Minibinder variants against a HicB family protein

The target is a predicted nuclease of the RNase H fold, HicB family, from Gammaproteobacteria.

Target sequence: MNAQDYGITVRRVIEEGEPCFEARVRELPDVVEYADTFEEAYELAIDTIETTAEALAEQGRAMPGPQPPADDFSGRITLRVPKTLHRALAHLAEDEGVSLNQHIVTVLSYCQNAPYGAGTPES

Starting binder sequence: MERQFRALQRRFRKLQRDPEPASIFITVLMMKIRRFLPAARRQLPPERLRVVERLSGLMLEELERMLAEARRREAAQ

Modelled complex:
Amino acid sequence: MNAQDYGITVRRVIEEGEPCFEARVRELPDVVEYADTFEEAYELAIDTIETTAEALAEQGRAMPGPQPPADDFSGRITLRVPKTLHRALAHLAEDEGVSLNQHIVTVLSYCQNAPYGAGTPES
Amino acid sequence: MERQFRALQRRFRKLQRDPEPASIFITVLMMKIRRFLPAARRQLPPERLRVVERLSGLMLEELERMLAEARRREAAQ
Repeated sequence: MNAQDYGITVRRVIEEGEPCFEARVRELPDVVEYADTFEEAYELAIDTIETTAEALAEQGRAMPGPQPPADDFSGRITLRVPKTLHRALAHLAEDEGVSLNQHIVTVLSYCQNAPYGAGTPES
Repeated sequence: MERQFRALQRRFRKLQRDPEPASIFITVLMMKIRRFLPAARRQLPPERLRVVERLSGLMLEELERMLAEARRREAAQ
């Protein structure tokens, strides 16, 4: 196990009213470390990964291995929809002169930004 | 040395705010505190060391209580 292979991210934050650096580990979501400098936050994350592996080994438990960075979202979704909904979407897309995919994206974008949707109240 | 101790204290406060911390992370913090103390004994002046040892002892006592509770919670799952 090489702690450097884990997805360690360090960023500037305000913690307890003071600027500092926060290190998180993608494969270990509950791990968070804070330090006054980037280098210290990174080193703390490394130390915590190593210490976690030791603690889990002592308990006979598996340590999650390093994983490739989560692909940022590919933009591809697979859905199953009722036939009547599929037909309605296809007809509306044709009437608008756009692909089915384009029509679906438009509808989803509208709903995500609608006054009652995105968690932003319309006032 | 003081930056390292401050980082341990920050992590402790974060765990105290978690309503259901996982036992593994409580264990990890206890291990880090226990490993820190020998280095502190070698490097800190005596007056500062007394404060660091007292505060570390208080954190370890609370972490032991938290650990016992976390283990009971996890055993019930």

All structures and binding effects here are computed, and experiments could show something different.

1. Changing binder lysine 14 to glutamine, in helix 1, is predicted to be damaging. Lys14 lies against target Tyr34 and hydrogen bonds to it, whereas the shorter glutamine finds no stable partner. The starting sequence remains the working design, the baseline for each comparison until something outranks it.

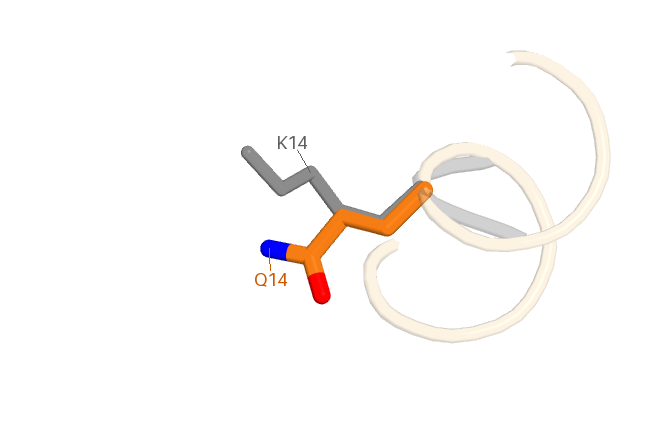
Lysine 14 to glutamine, with the old binder overlaid on the new pose; close-ups show old side chains in gray, new ones in orange and any target residues in blue. Each close-up shows one of several predicted models, with close polar atoms joined by dashes; the text follows the consensus of the predictions, so the two can differ.

2. With alanine 7 changed to valine and arginine 11 to threonine, both in helix 1, the design is predicted to bind far worse. Valine only grazes target Tyr34, and threonine loses arginine's hydrogen bond to the backbone of target Asp30. Neighboring salt bridges also disappear, and either change could be responsible.

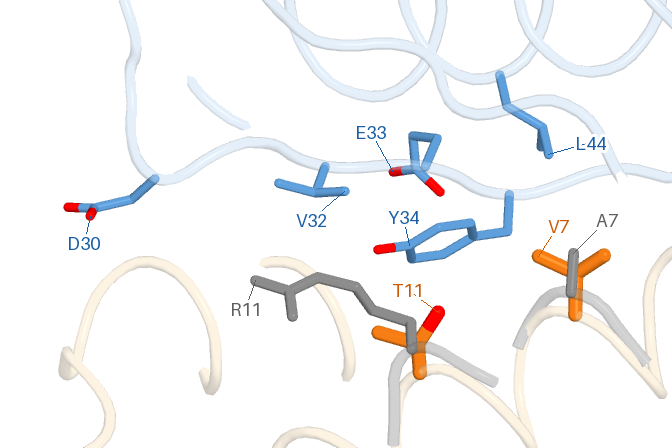
Alanine 7 to valine and arginine 11 to threonine, with target Asp30, Tyr34 and Leu44.

3. Arginine 10 to phenylalanine, in helix 1, worsens predicted binding. The ring rests on target Glu15, Val32 and Tyr34, but the salt bridge to target Asp36 goes, as do those from binder Arg17. The added packing apparently cannot replace charge pairing on this acidic surface.

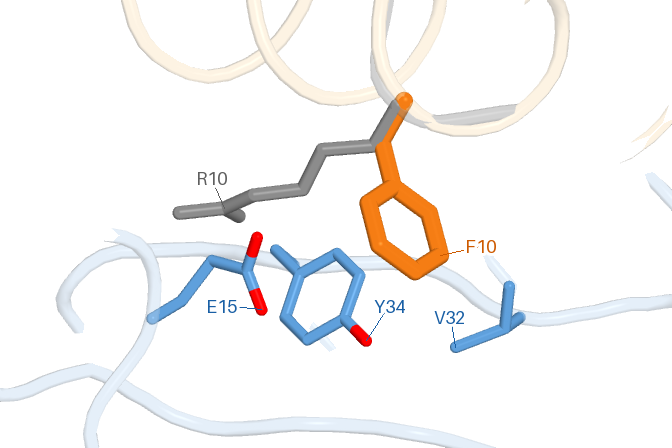
Arginine 10 to phenylalanine, overlaid on the new pose, with target Glu15, Val32 and Tyr34.

4. In helix 2, valine 28 to aspartate is predicted to be severely damaging. Valine sits against Thr51 and Thr52 on a target helix. The variant cannot be placed reliably on the target, so its contacts are unknown, but the cost of burying a charge is a plausible cause.

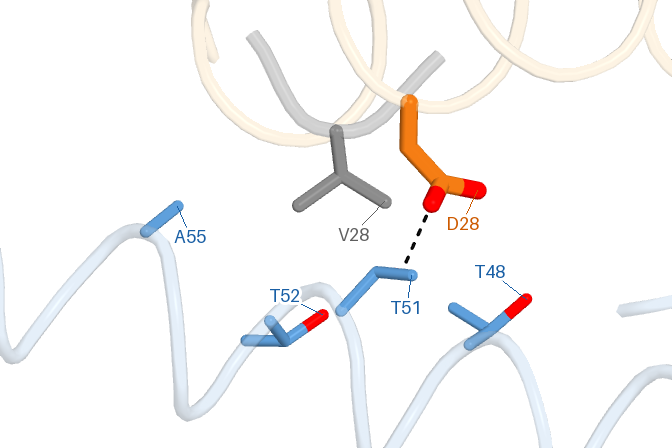
Valine 28 to aspartate, with target Thr48, Thr51, Thr52 and Ala55.

5. Changing isoleucine 24 to alanine and phenylalanine 25 to arginine, in helix 2, gives a design predicted to bind much worse. Alanine still touches target Leu56 but no longer reaches Ala55. Arginine replaces the ring's packing against target Asp30 and Val31 with a salt bridge to Asp30. Lost nonpolar contact at either position may explain the drop.

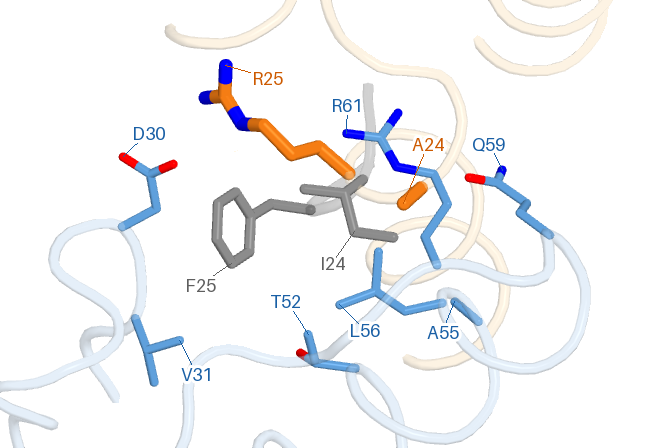
Isoleucine 24 to alanine and phenylalanine 25 to arginine, with target Asp30, Val31, Ala55 and Leu56.

6. Arginine 13 to tryptophan and arginine 17 to valine, in helix 1, are together predicted to be very damaging. Both arginines pair with target Glu16, and Arg17 also with Glu15. Neither uncharged replacement holds on to the target, and the binder shifts position, suggesting that these bridges help anchor it.

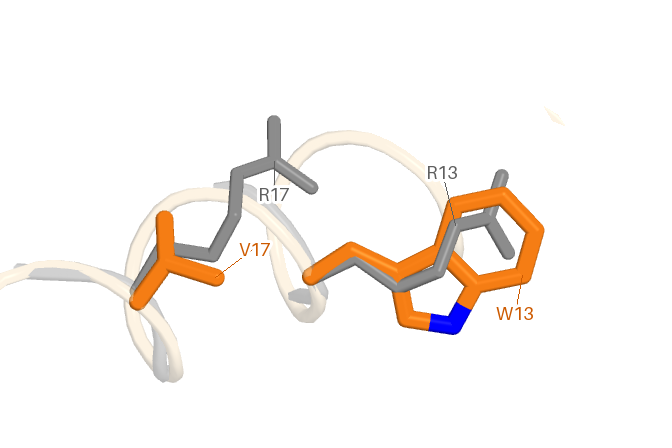
Arginine 13 to tryptophan and arginine 17 to valine, with the old binder overlaid on the new pose.

7. A design changing arginine 3 to lysine and arginine 13 to lysine, in helix 1, is predicted to bind worse. Position 3 gives up its salt bridge to target Glu40 and leans on Asp36, while position 13 loses target Glu16. Charge is unchanged, so arginine's reach or shape may matter at one or both sites.

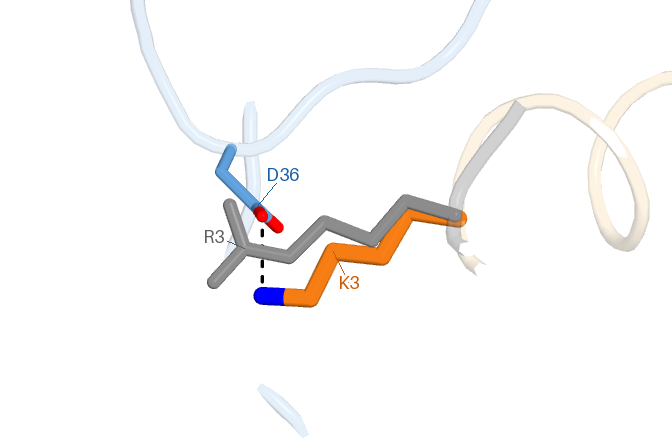
Arginine 3 to lysine, overlaid on the new pose, with target Asp36.

8. Arginine 13 to glutamine, on its own, makes predicted binding far worse. The bridge to target Glu16 disappears, and binder Arg6 and Arg10 both let go of target Asp36, although new bridges form elsewhere. Arg13 seems to help align helix 1 with its acidic partners.

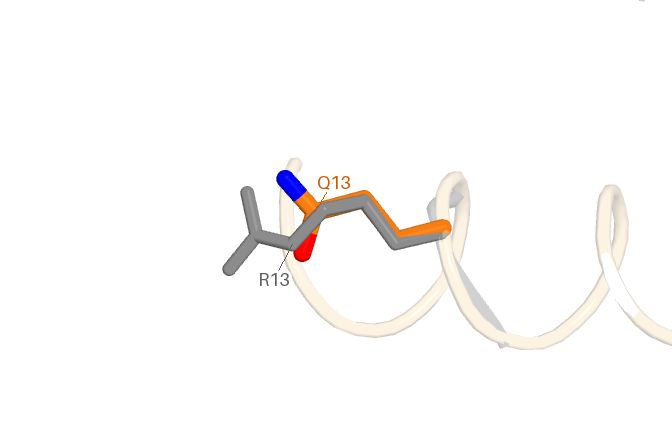
Arginine 13 to glutamine, with the old binder overlaid on the new pose.

9. Arginine 3 to serine in helix 1, with alanine 22 to lysine in the following loop, is predicted to be advantageous. Serine hydrogen bonds to target Glu40 in place of the salt bridge. Lys22 lies against target Asp30 and pairs with its charge, where alanine has no lasting contact. That added bridge may be the reason, but neither change is tested alone. This becomes the working design.

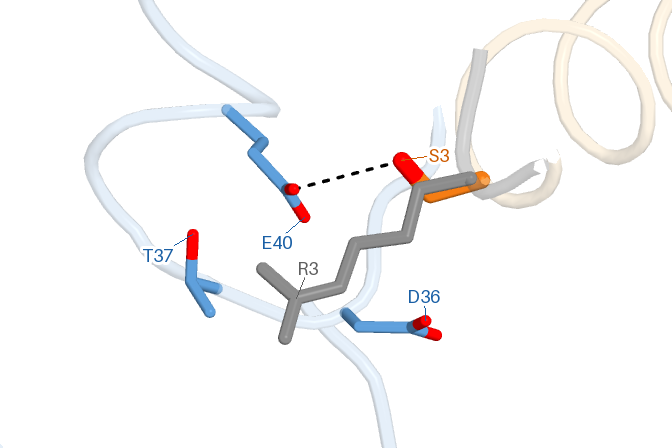
Arginine 3 to serine, with target Asp36, Thr37 and Glu40.

10. With arginine 10 changed to histidine in helix 1 and isoleucine 24 to phenylalanine in helix 2, the design is predicted to bind far worse. Histidine keeps the contact with target Tyr34 and hydrogen bonds to Glu15 and Glu16, while phenylalanine adds target Thr52 to isoleucine's partners. However, binder Arg11 and Lys22 both lose target Asp30, so the local gains may come at the expense of the wider fit.

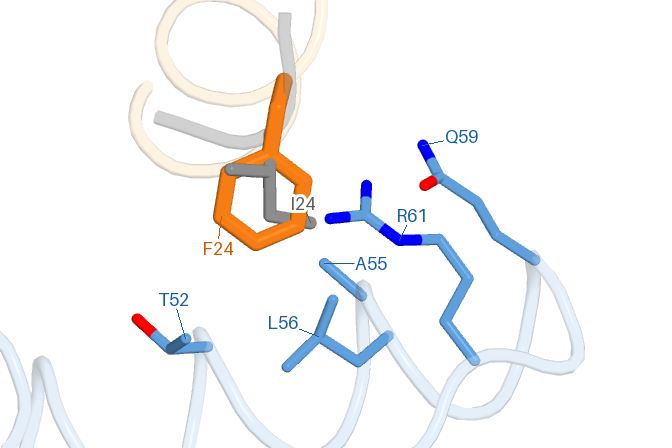
Isoleucine 24 to phenylalanine, with target Thr52, Ala55 and Leu56.

11. Lysine 32 to phenylalanine, in helix 2, is predicted to be damaging. Lysine forms salt bridges with target Glu33 and Asp47 and a hydrogen bond with Thr48. The ring covers target Asp47, Thr48 and Thr51 but can make none of those bonds, which probably suits this polar patch poorly.

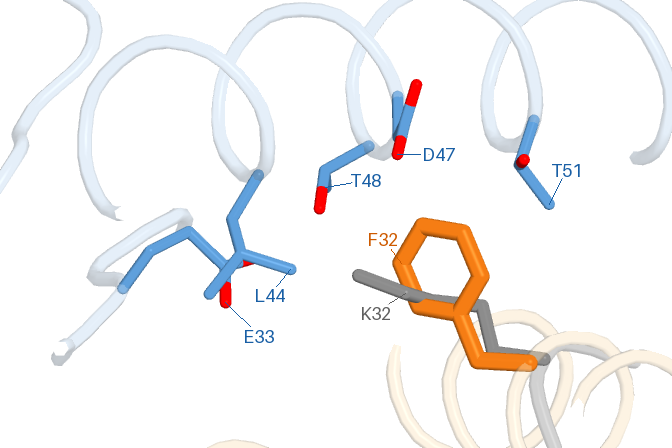
Lysine 32 to phenylalanine, with target Glu33, Asp47, Thr48 and Thr51.

12. Changing arginine 6 to asparagine in helix 1 and arginine 35 to lysine in helix 2 weakens predicted binding. Asparagine loses the bridge to target Asp36. Lysine keeps target Glu54 and adds bonds to Asp47 and Thr51, which makes position 6 the likelier cause, though the effects are not separated.

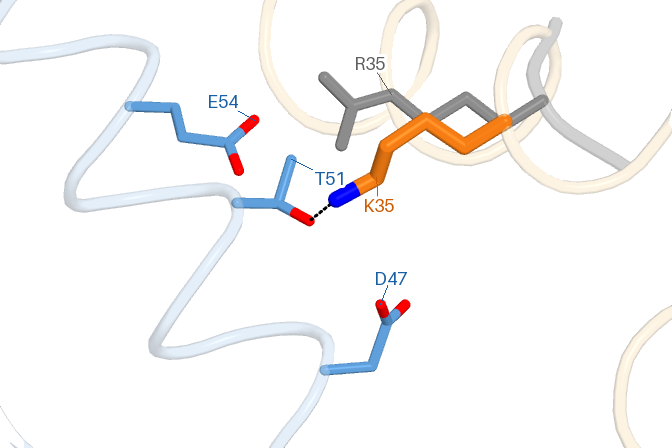
Arginine 35 to lysine, with target Asp47, Thr51 and Glu54.

13. Phenylalanine 25 to glycine in helix 2, with arginine 48 to glutamate in helix 3, is predicted to be tolerated, ranking about level. Packing against target Asp30 and Val31 vanishes, and binder position 48 has no stable partner in either form. The ring appears dispensable here, which points tentatively to the Ile24 change in design 5. Neither change is kept.

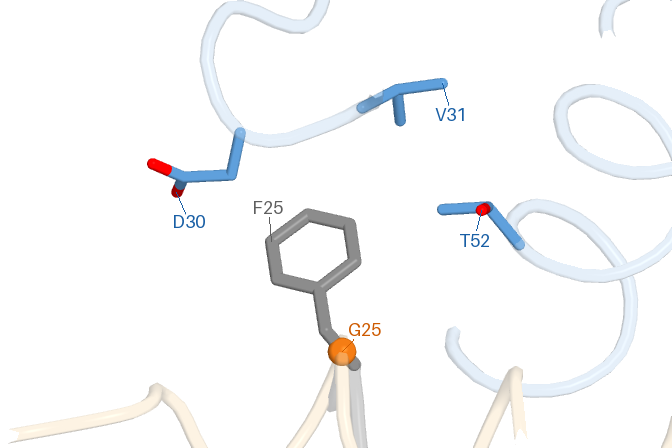
Phenylalanine 25 to glycine, with target Asp30, Val31 and Thr52.

14. Arginine 11 to histidine, in helix 1, leaves predicted binding about the same. Histidine merely brushes target Glu33, and the hydrogen bond to the target's Asp30 backbone is lost, so that bond seems to contribute little. The working design keeps arginine.

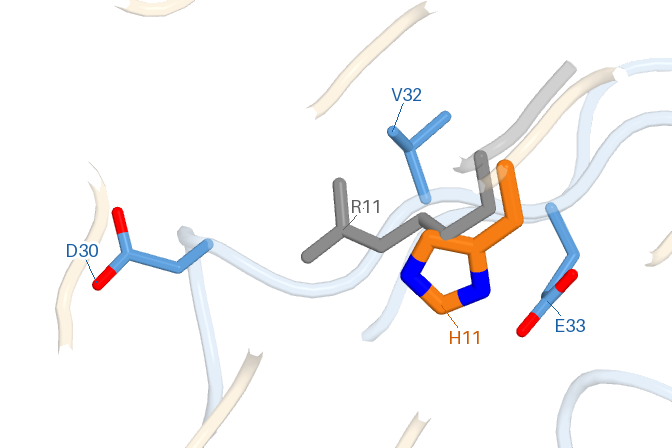
Arginine 11 to histidine, with target Asp30, Val32 and Glu33.

15. When alanine 7 in helix 1 changes to isoleucine, the design is predicted to bind worse. Isoleucine makes fuller contact, against target Ala35 and Leu44, but binder Arg11 loses target Asp30 and binder Arg17 loses target Glu16. A branched side chain may nudge the helix out of place, which would also fit valine in design 2.

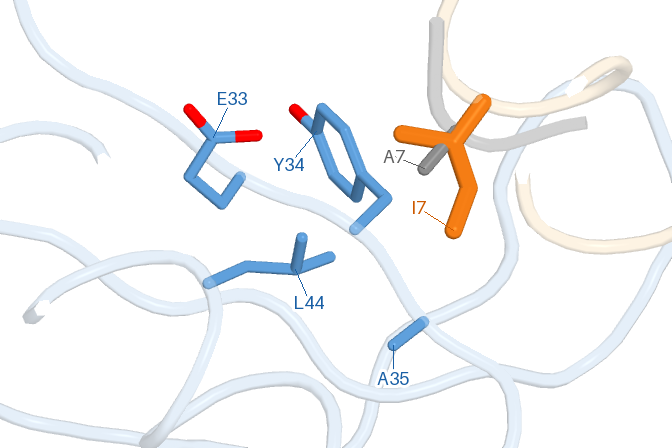
Alanine 7 to isoleucine, with target Tyr34, Ala35 and Leu44.

16. Arginine 11 to tyrosine is predicted to be roughly neutral. The ring rests against target Glu33 in place of the backbone bond to Asp30, again suggesting a permissive site on helix 1. The change is not carried forward.

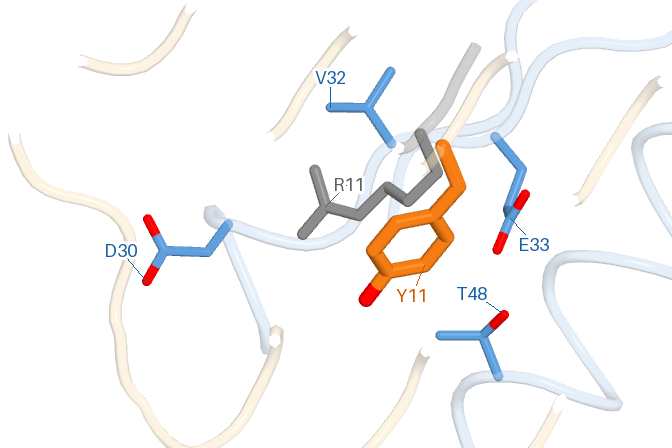
Arginine 11 to tyrosine, with target Asp30, Val32, Glu33 and Thr48.

17. With leucine 15 changed to methionine in helix 1, the design is predicted to bind better. Neither side chain engages the target consistently. Neighboring binder Lys14 gains a hydrogen bond to target Tyr34, so the effect may be indirect. Met15 joins the working design.

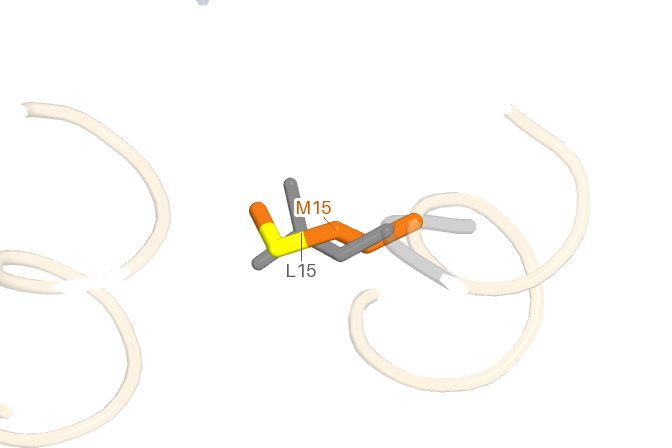
Leucine 15 to methionine, with no target residue near enough to draw.

18. Leucine 29 to histidine, in helix 2, is predicted to be advantageous. Neither residue has a lasting target contact. Binder Lys14 loses its hydrogen bond to target Tyr34 and approaches the like charge of target Arg24, while binder Lys32 loses target Asp47. These contacts do not explain the gain. His29 is kept.

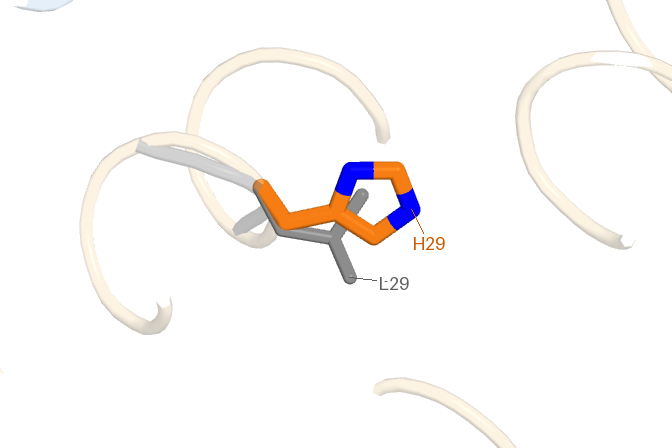
Leucine 29 to histidine, with no target residue near enough to draw.

Design 18 is the best overall, carrying Ser3, Met15, Lys22 and His29. It is predicted to bind far better than the start, with a confidently modelled interface.

Final binder sequence: MESQFRALQRRFRKMQRDPEPKSIFITVHMMKIRRFLPAARRQLPPERLRVVERLSGLMLEELERMLAEARRREAAQ

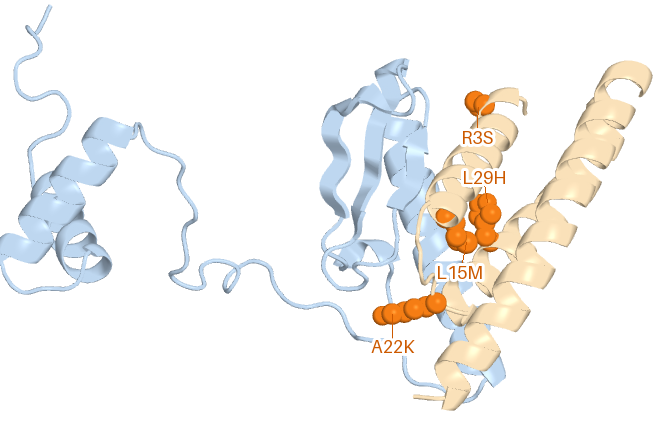
The final complex, with the target in pale blue, the binder in pale orange and side chains that differ from the start as orange spheres.

The predictions favor a binder that meets this target's acidic residues with positive side chains. On helix 1, the clearest case is Arg13 opposite target Glu16. Arg10 near target Asp36 and Lys14 against target Tyr34 are also preferred, while support for Arg6 and Arg17 comes only from paired changes. On helix 2, the predictions favor aliphatic Ile24 and Val28 against the target helix from Thr51 to Leu56, with Lys32 reaching target Glu33 and Thr48.

Binder position 7 does best small, while positions 11 and 25 accept some variation. Ser3 and Lys22 are favored as a pair, and Met15 and His29 help without steady contact of their own. The changes to avoid, on these predictions, are a negative charge at binder position 28, branched bulk at 7, loss of arginine at 13, and rings in place of the positive side chains at 10 and 32, even when they add packing.